Biochemist: The target is acylphosphatase, a small enzyme that hydrolyses acyl phosphates. The site is a chemical mixture: a helix shows aromatic rings interspersed with arginines, and beside it runs a glycine-rich loop with few side chains to grip. A binder has to satisfy grease, positive charge and bare backbone at once. Everything said here about structure and binding is computed, not measured. The two chains, each numbered sequentially from its first residue, are these.

Target, acylphosphatase: MKAVHIIVHGVVQGVGFRYFVWRRARAYNIHGWVRNRPDGTVEILAQGEEGMLNEFIKEVKIGPPAAHVTRVDIQESSPDFTLNDFEIRF

Starting binder, a nanobody: EVQLQASGGGLVQAGGSLRLSCAASRSVSEMEAVGWYRQAPGKQRELVASIMKGGEIFYPDSVKGRFAISRDNAENTVYLQMNSLKPEDTAVYYCNTELGRRKEFWGQGTQVTVSS

Structure prediction before any mutation:
């Protein structure tokens, strides 16, 4: 079990990014959450099997068609075993 | 700027159906994404259906097979068809659209009540 905290920069809000992330997280069995931050970034807490998590991160760096990802900040974090699903948070 | 008008809520018996509508003041073909959310008393707002501009559709397991989202470009409306309704589907339902360039808009909620 590996966990990461991700901040996605660019044209990433208002472009379906949270839905894109949610679908990809469920496809790779990633638990955690995604939210829009007031500063215009997308914040993700993601945890799962390391290989699947690495593939999920690759998808996040691409984003949906309308997005333009300019930077992805990734920091390793401690797994939170209370996270049993993947959610959009507000 | 876009205005969203959600409608179609009401009281229905368990096992019944409702169709929610989210009428938009602008073309729904311009929307990068549309989501339907619900919020029951004492719970956080949760996603129940989404449709992307490219046609990709997603449902959480709790409603998959029972709910269907669709777009009608001629009517500038997004629908949520809700079948096989259960008391736990009781909530205020909201529609949301994303129009690009950080633009996100919410409709007013419509109450759905499912009696046992």
């Amino acid at each position: 079990m590996k966990a990461v905290h991700i901040i996605v920069h660019g044209v990433v809000q208002g472009v379906g990014f949270r839905y894109f992330v949610w679908r990809r997280a469920r496809a790779y069995n990633i638990h955690g959450w995604v939210r829009n931050r007031p500063d215009g970034t997308v914040e993700i807490l993601a945890q799962g099997e390391e290989g699947m998590l690495n593939e999920f991160i690759k998808e996040v760096k691409i984003g949906p068609p309308a997005a333009h990802v300019t930077r992805v900040d990734i920091q390793e974090s401690s797994p939170d075993f209370t996270l049993n699903d993947f959610e959009i948070r507000f | 700027e876009v205005q969203l008008q959600a409608s179609g809520g009401g009281l229905v018996q368990a096992g019944g159906s409702l169709r929610l509508s989210c009428a938009a003041s602008r073309s729904v073909s311009e929307m990068e994404a549309v989501g339907w959310y619900r919020q029951a008393p004492g719970k956080q707002r949760e996603l129940v259906a989404s449709i992307m501009k490219g046609g990709e559709i997603f449902y959480p397991d709790s409603v998959k097979g029972r709910f269907a989202i669709s777009r009608d470009n001629a009517e500038n409306t997004v629908y949520l068809q809700m079948n096989s309704l259960k008391p736990e589907d009781t909530a205020v339902y909201y529609c949301n659209t994303e129009l690009g360039r950080r633009k996100e808009f919410w409709g007013q909620g419509t109450q759905v009540t499912v009696s046992s």

Structural biologist: In the starting model, the binder's CDR3 runs along the target's glycine-rich loop, G10 to G16, while its CDR2 and nearby framework face the helix carrying Y19, W22, R23 and R26. This design is the first incumbent.

Biochemist: Take two CDR3 mutations together, G100F and R102H. Statement: the pair would impair recognition of the target. True?

Structural biologist: True; recognition is predicted to be badly impaired, so the start remains the incumbent. There, G100 and R102 pair through their backbones with the target's G14 and Q13, and R102 also rests against Q13. With F100 and H102 the model finds no dependable placement. Bulk at G100 may disturb the close backbone pairing, but the two mutations can't be separated here.

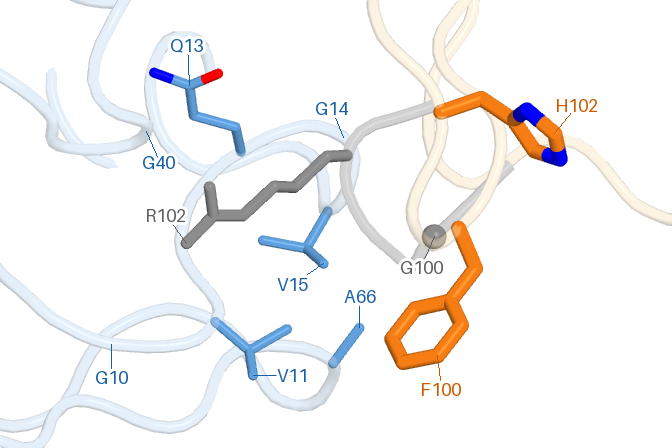
Close-up of G100F and R102H, with the old side chains in gray, the new ones in orange, and target residues G10, V11, Q13, G14, V15, G40 and A66 in blue. Throughout, dashed lines are the polar contacts of just the one model drawn; a bond that most other predictions lack is treated as absent in the text.

Biochemist: Now A33L, in CDR1. Will the target be bound less tightly?

Structural biologist: Yes, far less tightly, by prediction, and the incumbent stays. A33 is a small side chain lying against the target's Y19. L33 leaves the model without a trustworthy pose, perhaps because the larger side chain crowds that ring.

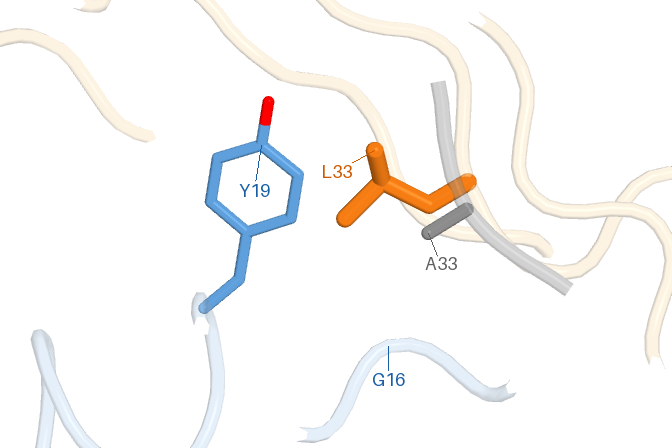
Close-up of A33L, with target residues G16 and Y19 drawn.

Biochemist: Tell me whether K103T, in CDR3, affects how the binder binds the target.

Structural biologist: It seems to: binding is predicted to weaken greatly, so K103 is kept. Yet K103 only grazes the target's G14, and T103 gives no reliable pose to inspect. The contacts don't explain so large a loss.

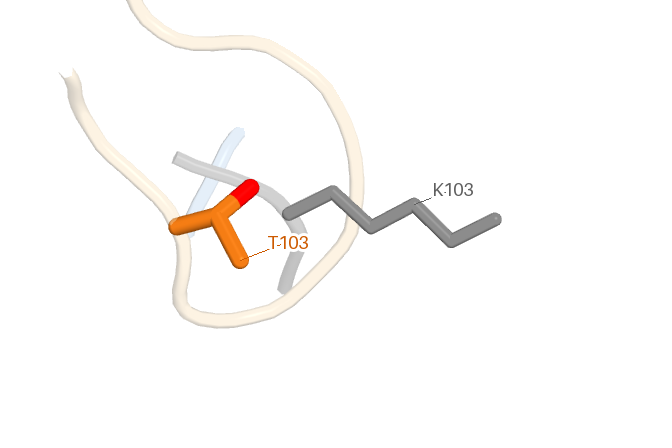
Close-up of K103T; no target residue is close enough to be drawn.

Biochemist: What would you expect if R102G were applied to the incumbent and tested against the target?

Structural biologist: Expect much weaker binding, according to the model; the start is still the incumbent. R102 pairs with Q13 through its backbone and covers it with its side chain. G102 has no side chain to offer, which may be why the predicted arrangement becomes uncertain.

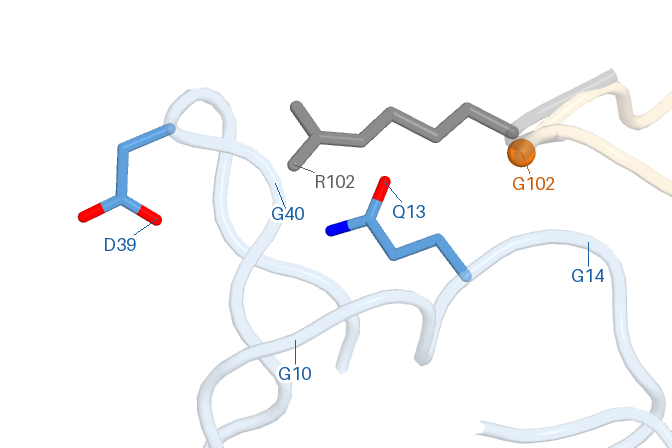
Close-up of R102G, with target residues G10, Q13, G14, D39 and G40 drawn.

Biochemist: On to CDR2 and F58E. Statement: this mutation would impair recognition of the target. True?

Structural biologist: Not true; recognition is predicted to improve, and F58E is carried forward. F58 lies against W22, R23 and R26 of the target. E58 keeps W22 and R23 and forms a salt bridge with R26. An acid probably suits this arginine-rich patch better than a neutral ring does. Elsewhere, the binder's N96 gains a hydrogen bond to Y19, while M52 loses its contact with Y19.

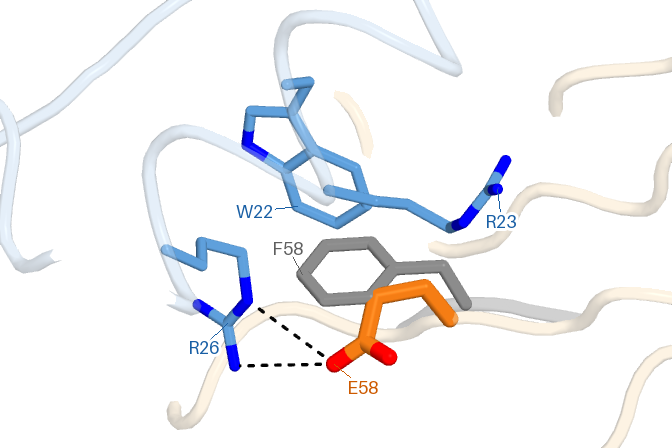
Close-up of F58E, with target residues W22, R23 and R26 drawn.

Biochemist: With E58 in place, try S50G, also in CDR2. Will the target be bound less tightly?

Structural biologist: Yes, far less tightly, the predictions say, so S50 stays. S50 rests against Y19, whereas G50 just brushes it, and the whole binder settles in a different pose. Losing even a small side chain may remove support beside that ring.

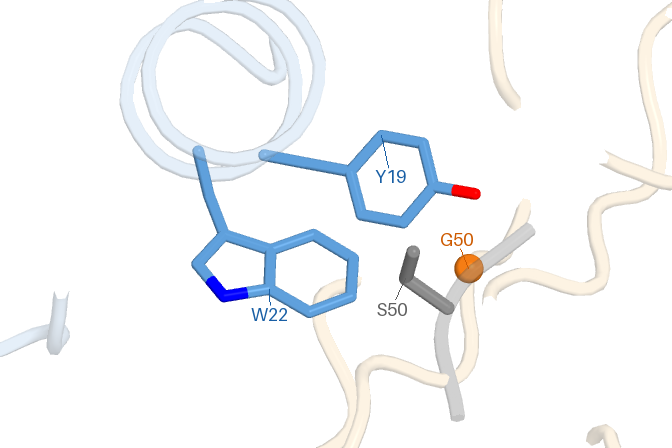
Close-up of S50G, with target residues Y19 and W22 drawn.

Biochemist: Return to CDR3 with R102F. Tell me whether it affects how the binder binds the target.

Structural biologist: It seems to: predicted binding improves, and F102 joins E58 in the new incumbent. The backbone pairing with Q13 survives, and the side chain now covers G40 as well as Q13. A broad, uncharged ring plausibly suits this glycine-rich surface. The neighbouring R101 also picks up a contact with V11.

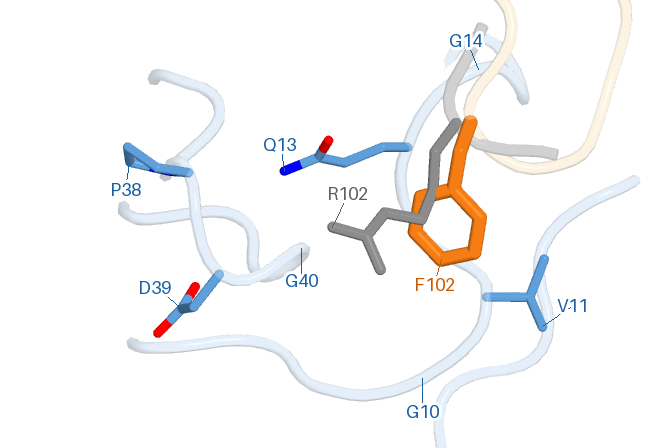
Close-up of R102F, with target residues G10, V11, Q13, G14, P38, D39 and G40 drawn.

Biochemist: What would you expect if E58L were applied to this incumbent and tested against the target?

Structural biologist: Expect much weaker binding, in the model's view; E58 is retained. L58 still touches W22 and R23 and adds Y19, but it gives up the salt bridge with R26. The binder's E56 forms one with R23 and M52 regains Y19, yet neither makes up the predicted loss. The likeliest reason is the missing negative charge, since phenylalanine at this position also ranks below glutamate.

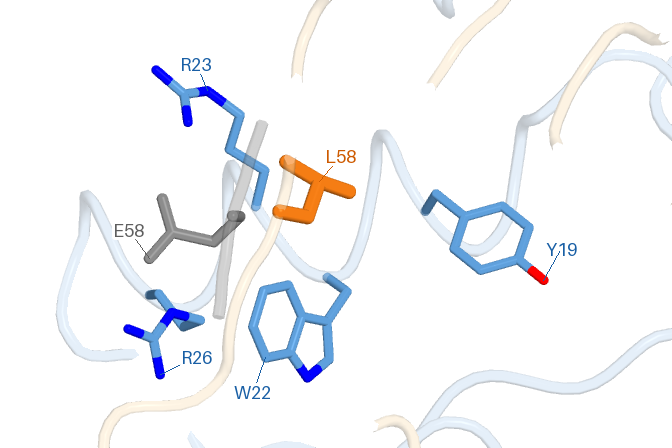
Close-up of E58L, with target residues Y19, W22, R23 and R26 drawn.

Biochemist: Next, a pair: S50H in CDR2 and R101Q in CDR3. Statement: together they would impair recognition of the target. True?

Structural biologist: Not true; recognition is predicted to improve, and both mutations are carried forward. S50 touches only Y19, while H50 reaches Y19, W22 and R23. Q101 merely skims the loop where R101 had rested against V11. The wider aromatic contact of H50 is a reasonable explanation, though the pair was not split. There are costs: E58 loses R26, N96 loses its hydrogen bond to Y19, and E98 no longer touches Y19. In return, R45 reaches F90 and M52 regains Y19.

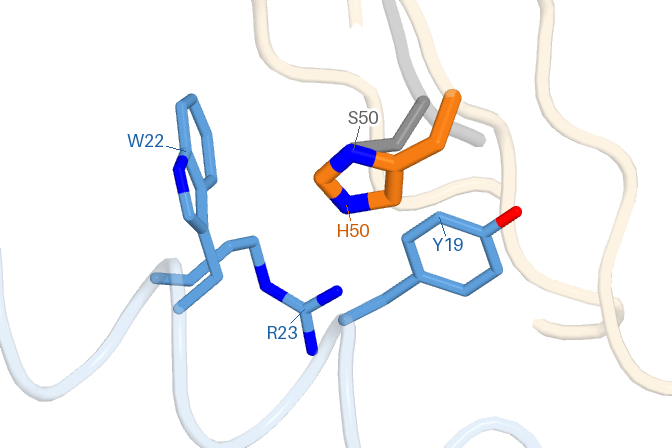
Close-up of S50H, with target residues Y19, W22 and R23 drawn.

Biochemist: Now E32M, in CDR1. Will the target be bound less tightly?

Structural biologist: Yes, less tightly, by prediction, so E32 stays. E32 sits against V15 and A66 of the target; M32 keeps V15 but loses A66. Both neighbours are nonpolar, so methionine might have looked suitable, and the lost contact is only a partial explanation.

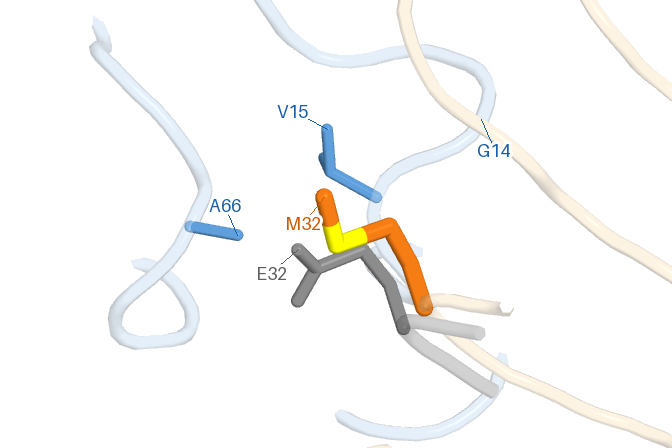
Close-up of E32M, with target residues G14, V15 and A66 drawn.

Biochemist: Consider G100W by itself. Tell me whether it affects how the binder binds the target.

Structural biologist: It seems to: binding is predicted to weaken greatly, and G100 is kept. G100 and the target's G14 meet backbone to backbone. W100 yields no dependable pose, and its bulk may be what the close approach can't tolerate. Here no second mutation shares the blame.

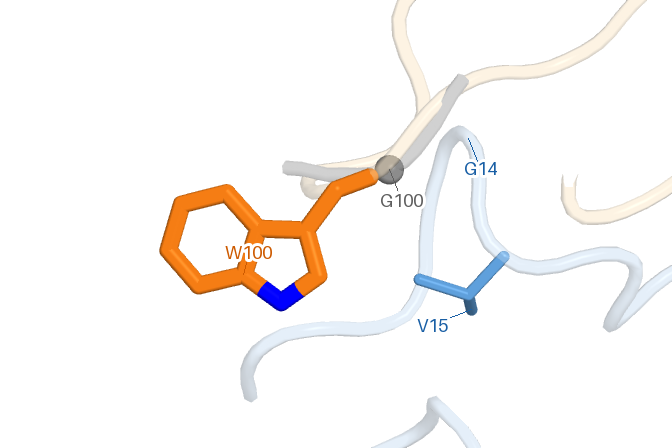
Close-up of G100W, the variant laid onto the earlier design's pose, with target residues G14 and V15 drawn.

Biochemist: What would you expect if L99D and G100R were applied together to the incumbent and tested against the target?

Structural biologist: Expect much weaker binding, as modelled; the incumbent is unchanged. L99 only skirts G14, while G100 makes the backbone pairing. With D99 and R100 the pose is again unreliable. A large side chain at position 100 is a plausible culprit, given the G100W variant, but L99D can't be cleared.

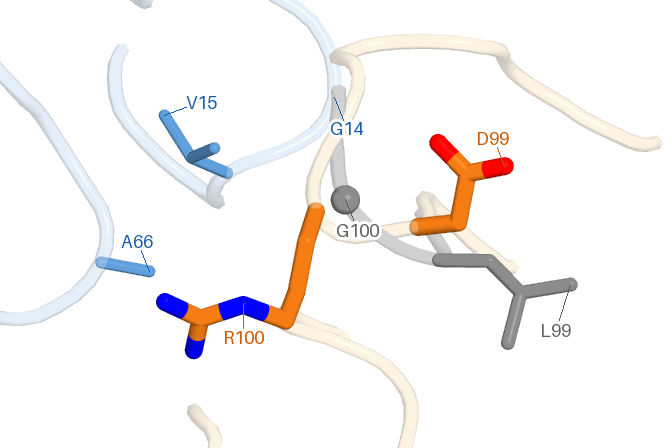
Close-up of L99D and G100R, the variant laid onto the earlier design's pose, with target residues G14, V15 and A66 drawn.

Biochemist: Another CDR3 pair, Q101L with F102I. Statement: these mutations would impair recognition of the target. True?

Structural biologist: True; recognition is predicted to be impaired, and Q101 and F102 remain. F102 pairs with Q13 and covers both Q13 and G40. I102 merely skims Q13 and G14, and L101 touches little beyond G14. Losing the flat ring may matter, though the two mutations share the result.

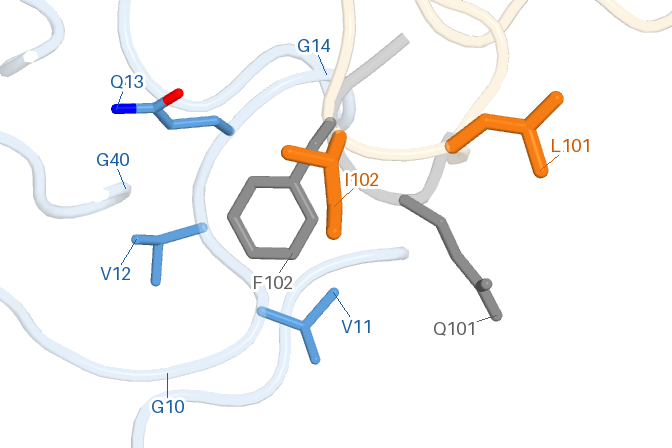
Close-up of Q101L and F102I, with target residues G10, V11, V12, Q13, G14 and G40 drawn.

Biochemist: Then E98T, at the start of the same CDR3 stretch. Will the target be bound less tightly?

Structural biologist: Yes, far less tightly, on the model's reckoning, so E98 stays. Its side chain hydrogen-bonds to the backbone of V15 and G16, forms a salt bridge with R18 and lies against G14. T98 leaves no trustworthy pose. Threonine carries no charge to answer R18, which probably contributes.

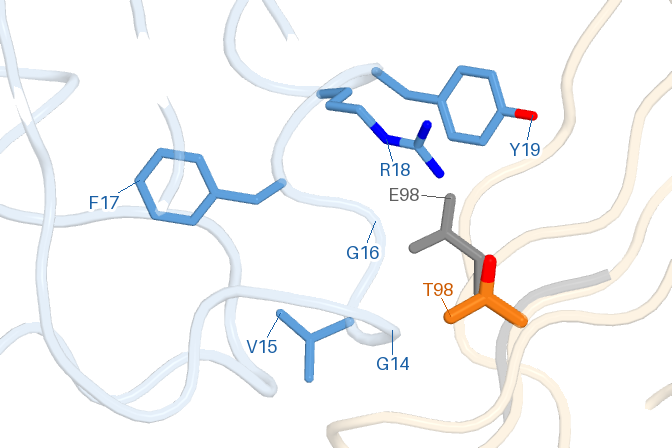
Close-up of E98T, the variant laid onto the earlier design's pose, with target residues G14, V15, G16, F17, R18 and Y19 drawn.

Biochemist: Take G100S and F102L together. Tell me whether they affect how the binder binds the target.

Structural biologist: They seem to: predicted binding weakens, and the incumbent holds. Both backbone pairings disappear, G100's with G14 and F102's with Q13. S100 and L102 only graze G14, and G40 is no longer covered. Leucine is greasy but lacks the ring, which may count against it; the share due to G100S is unknown.

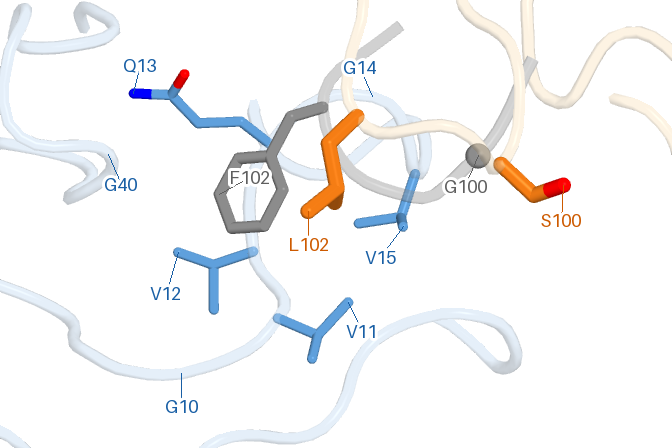
Close-up of G100S and F102L, with target residues G10, V11, V12, Q13, G14, V15 and G40 drawn.

Biochemist: And M52S, in CDR2: what would you expect if it were applied to the incumbent and tested against the target?

Structural biologist: Expect weaker binding, if the prediction holds; M52 is kept. M52 lies against G16 and Y19, whereas S52 only brushes R23. The shorter, more polar side chain probably covers too little. N96 regains its hydrogen bond to Y19, but R45 loses F90 and H50 loses W22.

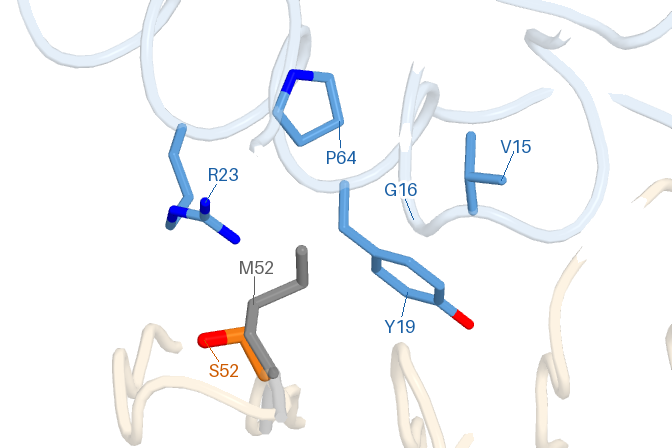
Close-up of M52S, with target residues V15, G16, Y19, R23 and P64 drawn.

Biochemist: Which design stands best overall?

Structural biologist: The incumbent that carries F58E, R102F, S50H and R101Q. It is predicted to be far better than the start, with a confidently modelled interface.

Best design: EVQLQASGGGLVQAGGSLRLSCAASRSVSEMEAVGWYRQAPGKQRELVAHIMKGGEIEYPDSVKGRFAISRDNAENTVYLQMNSLKPEDTAVYYCNTELGQFKEFWGQGTQVTVSS

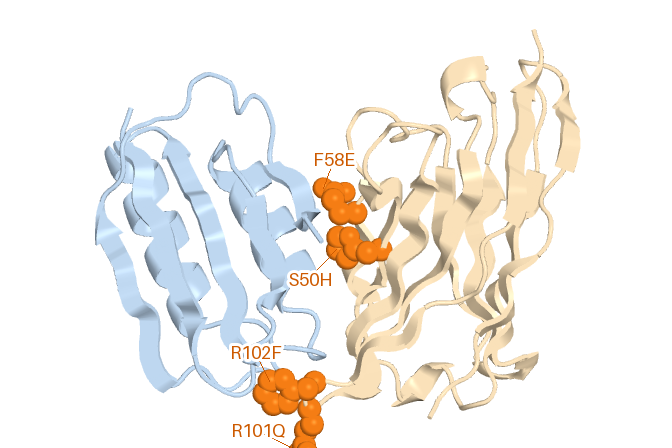
The whole final complex, with the target in pale blue, the binder in pale orange, and the side chains that differ from the start as orange spheres.

Biochemist: So what does this target want from a binder?

Structural biologist: The predictions favor three things. Along the glycine-rich loop, they favor backbone pairing with G14 and Q13. Keep glycine at 100: tryptophan alone is strongly disfavored, and every other replacement ranks lower too, though in company. At 102, phenylalanine is preferred over arginine; glycine fails, and histidine, isoleucine and leucine fare poorly only alongside other mutations.

Facing the arginines, they favor acids. E98 answers R18, and E58 outranks both phenylalanine and leucine beside R23 and R26, even though its contact with R26 is lost in the final model. D61 and E104 also form salt bridges, with R26 and R18, but neither is tested.

Around Y19 and W22, they favor side chains of fitted size: small A33, long M52, and H50, whose benefit arrives together with R101Q. Avoid leucine at 33, glycine at 50 and serine at 52. Leave E32 and K103 alone as well, although the contacts say little about why.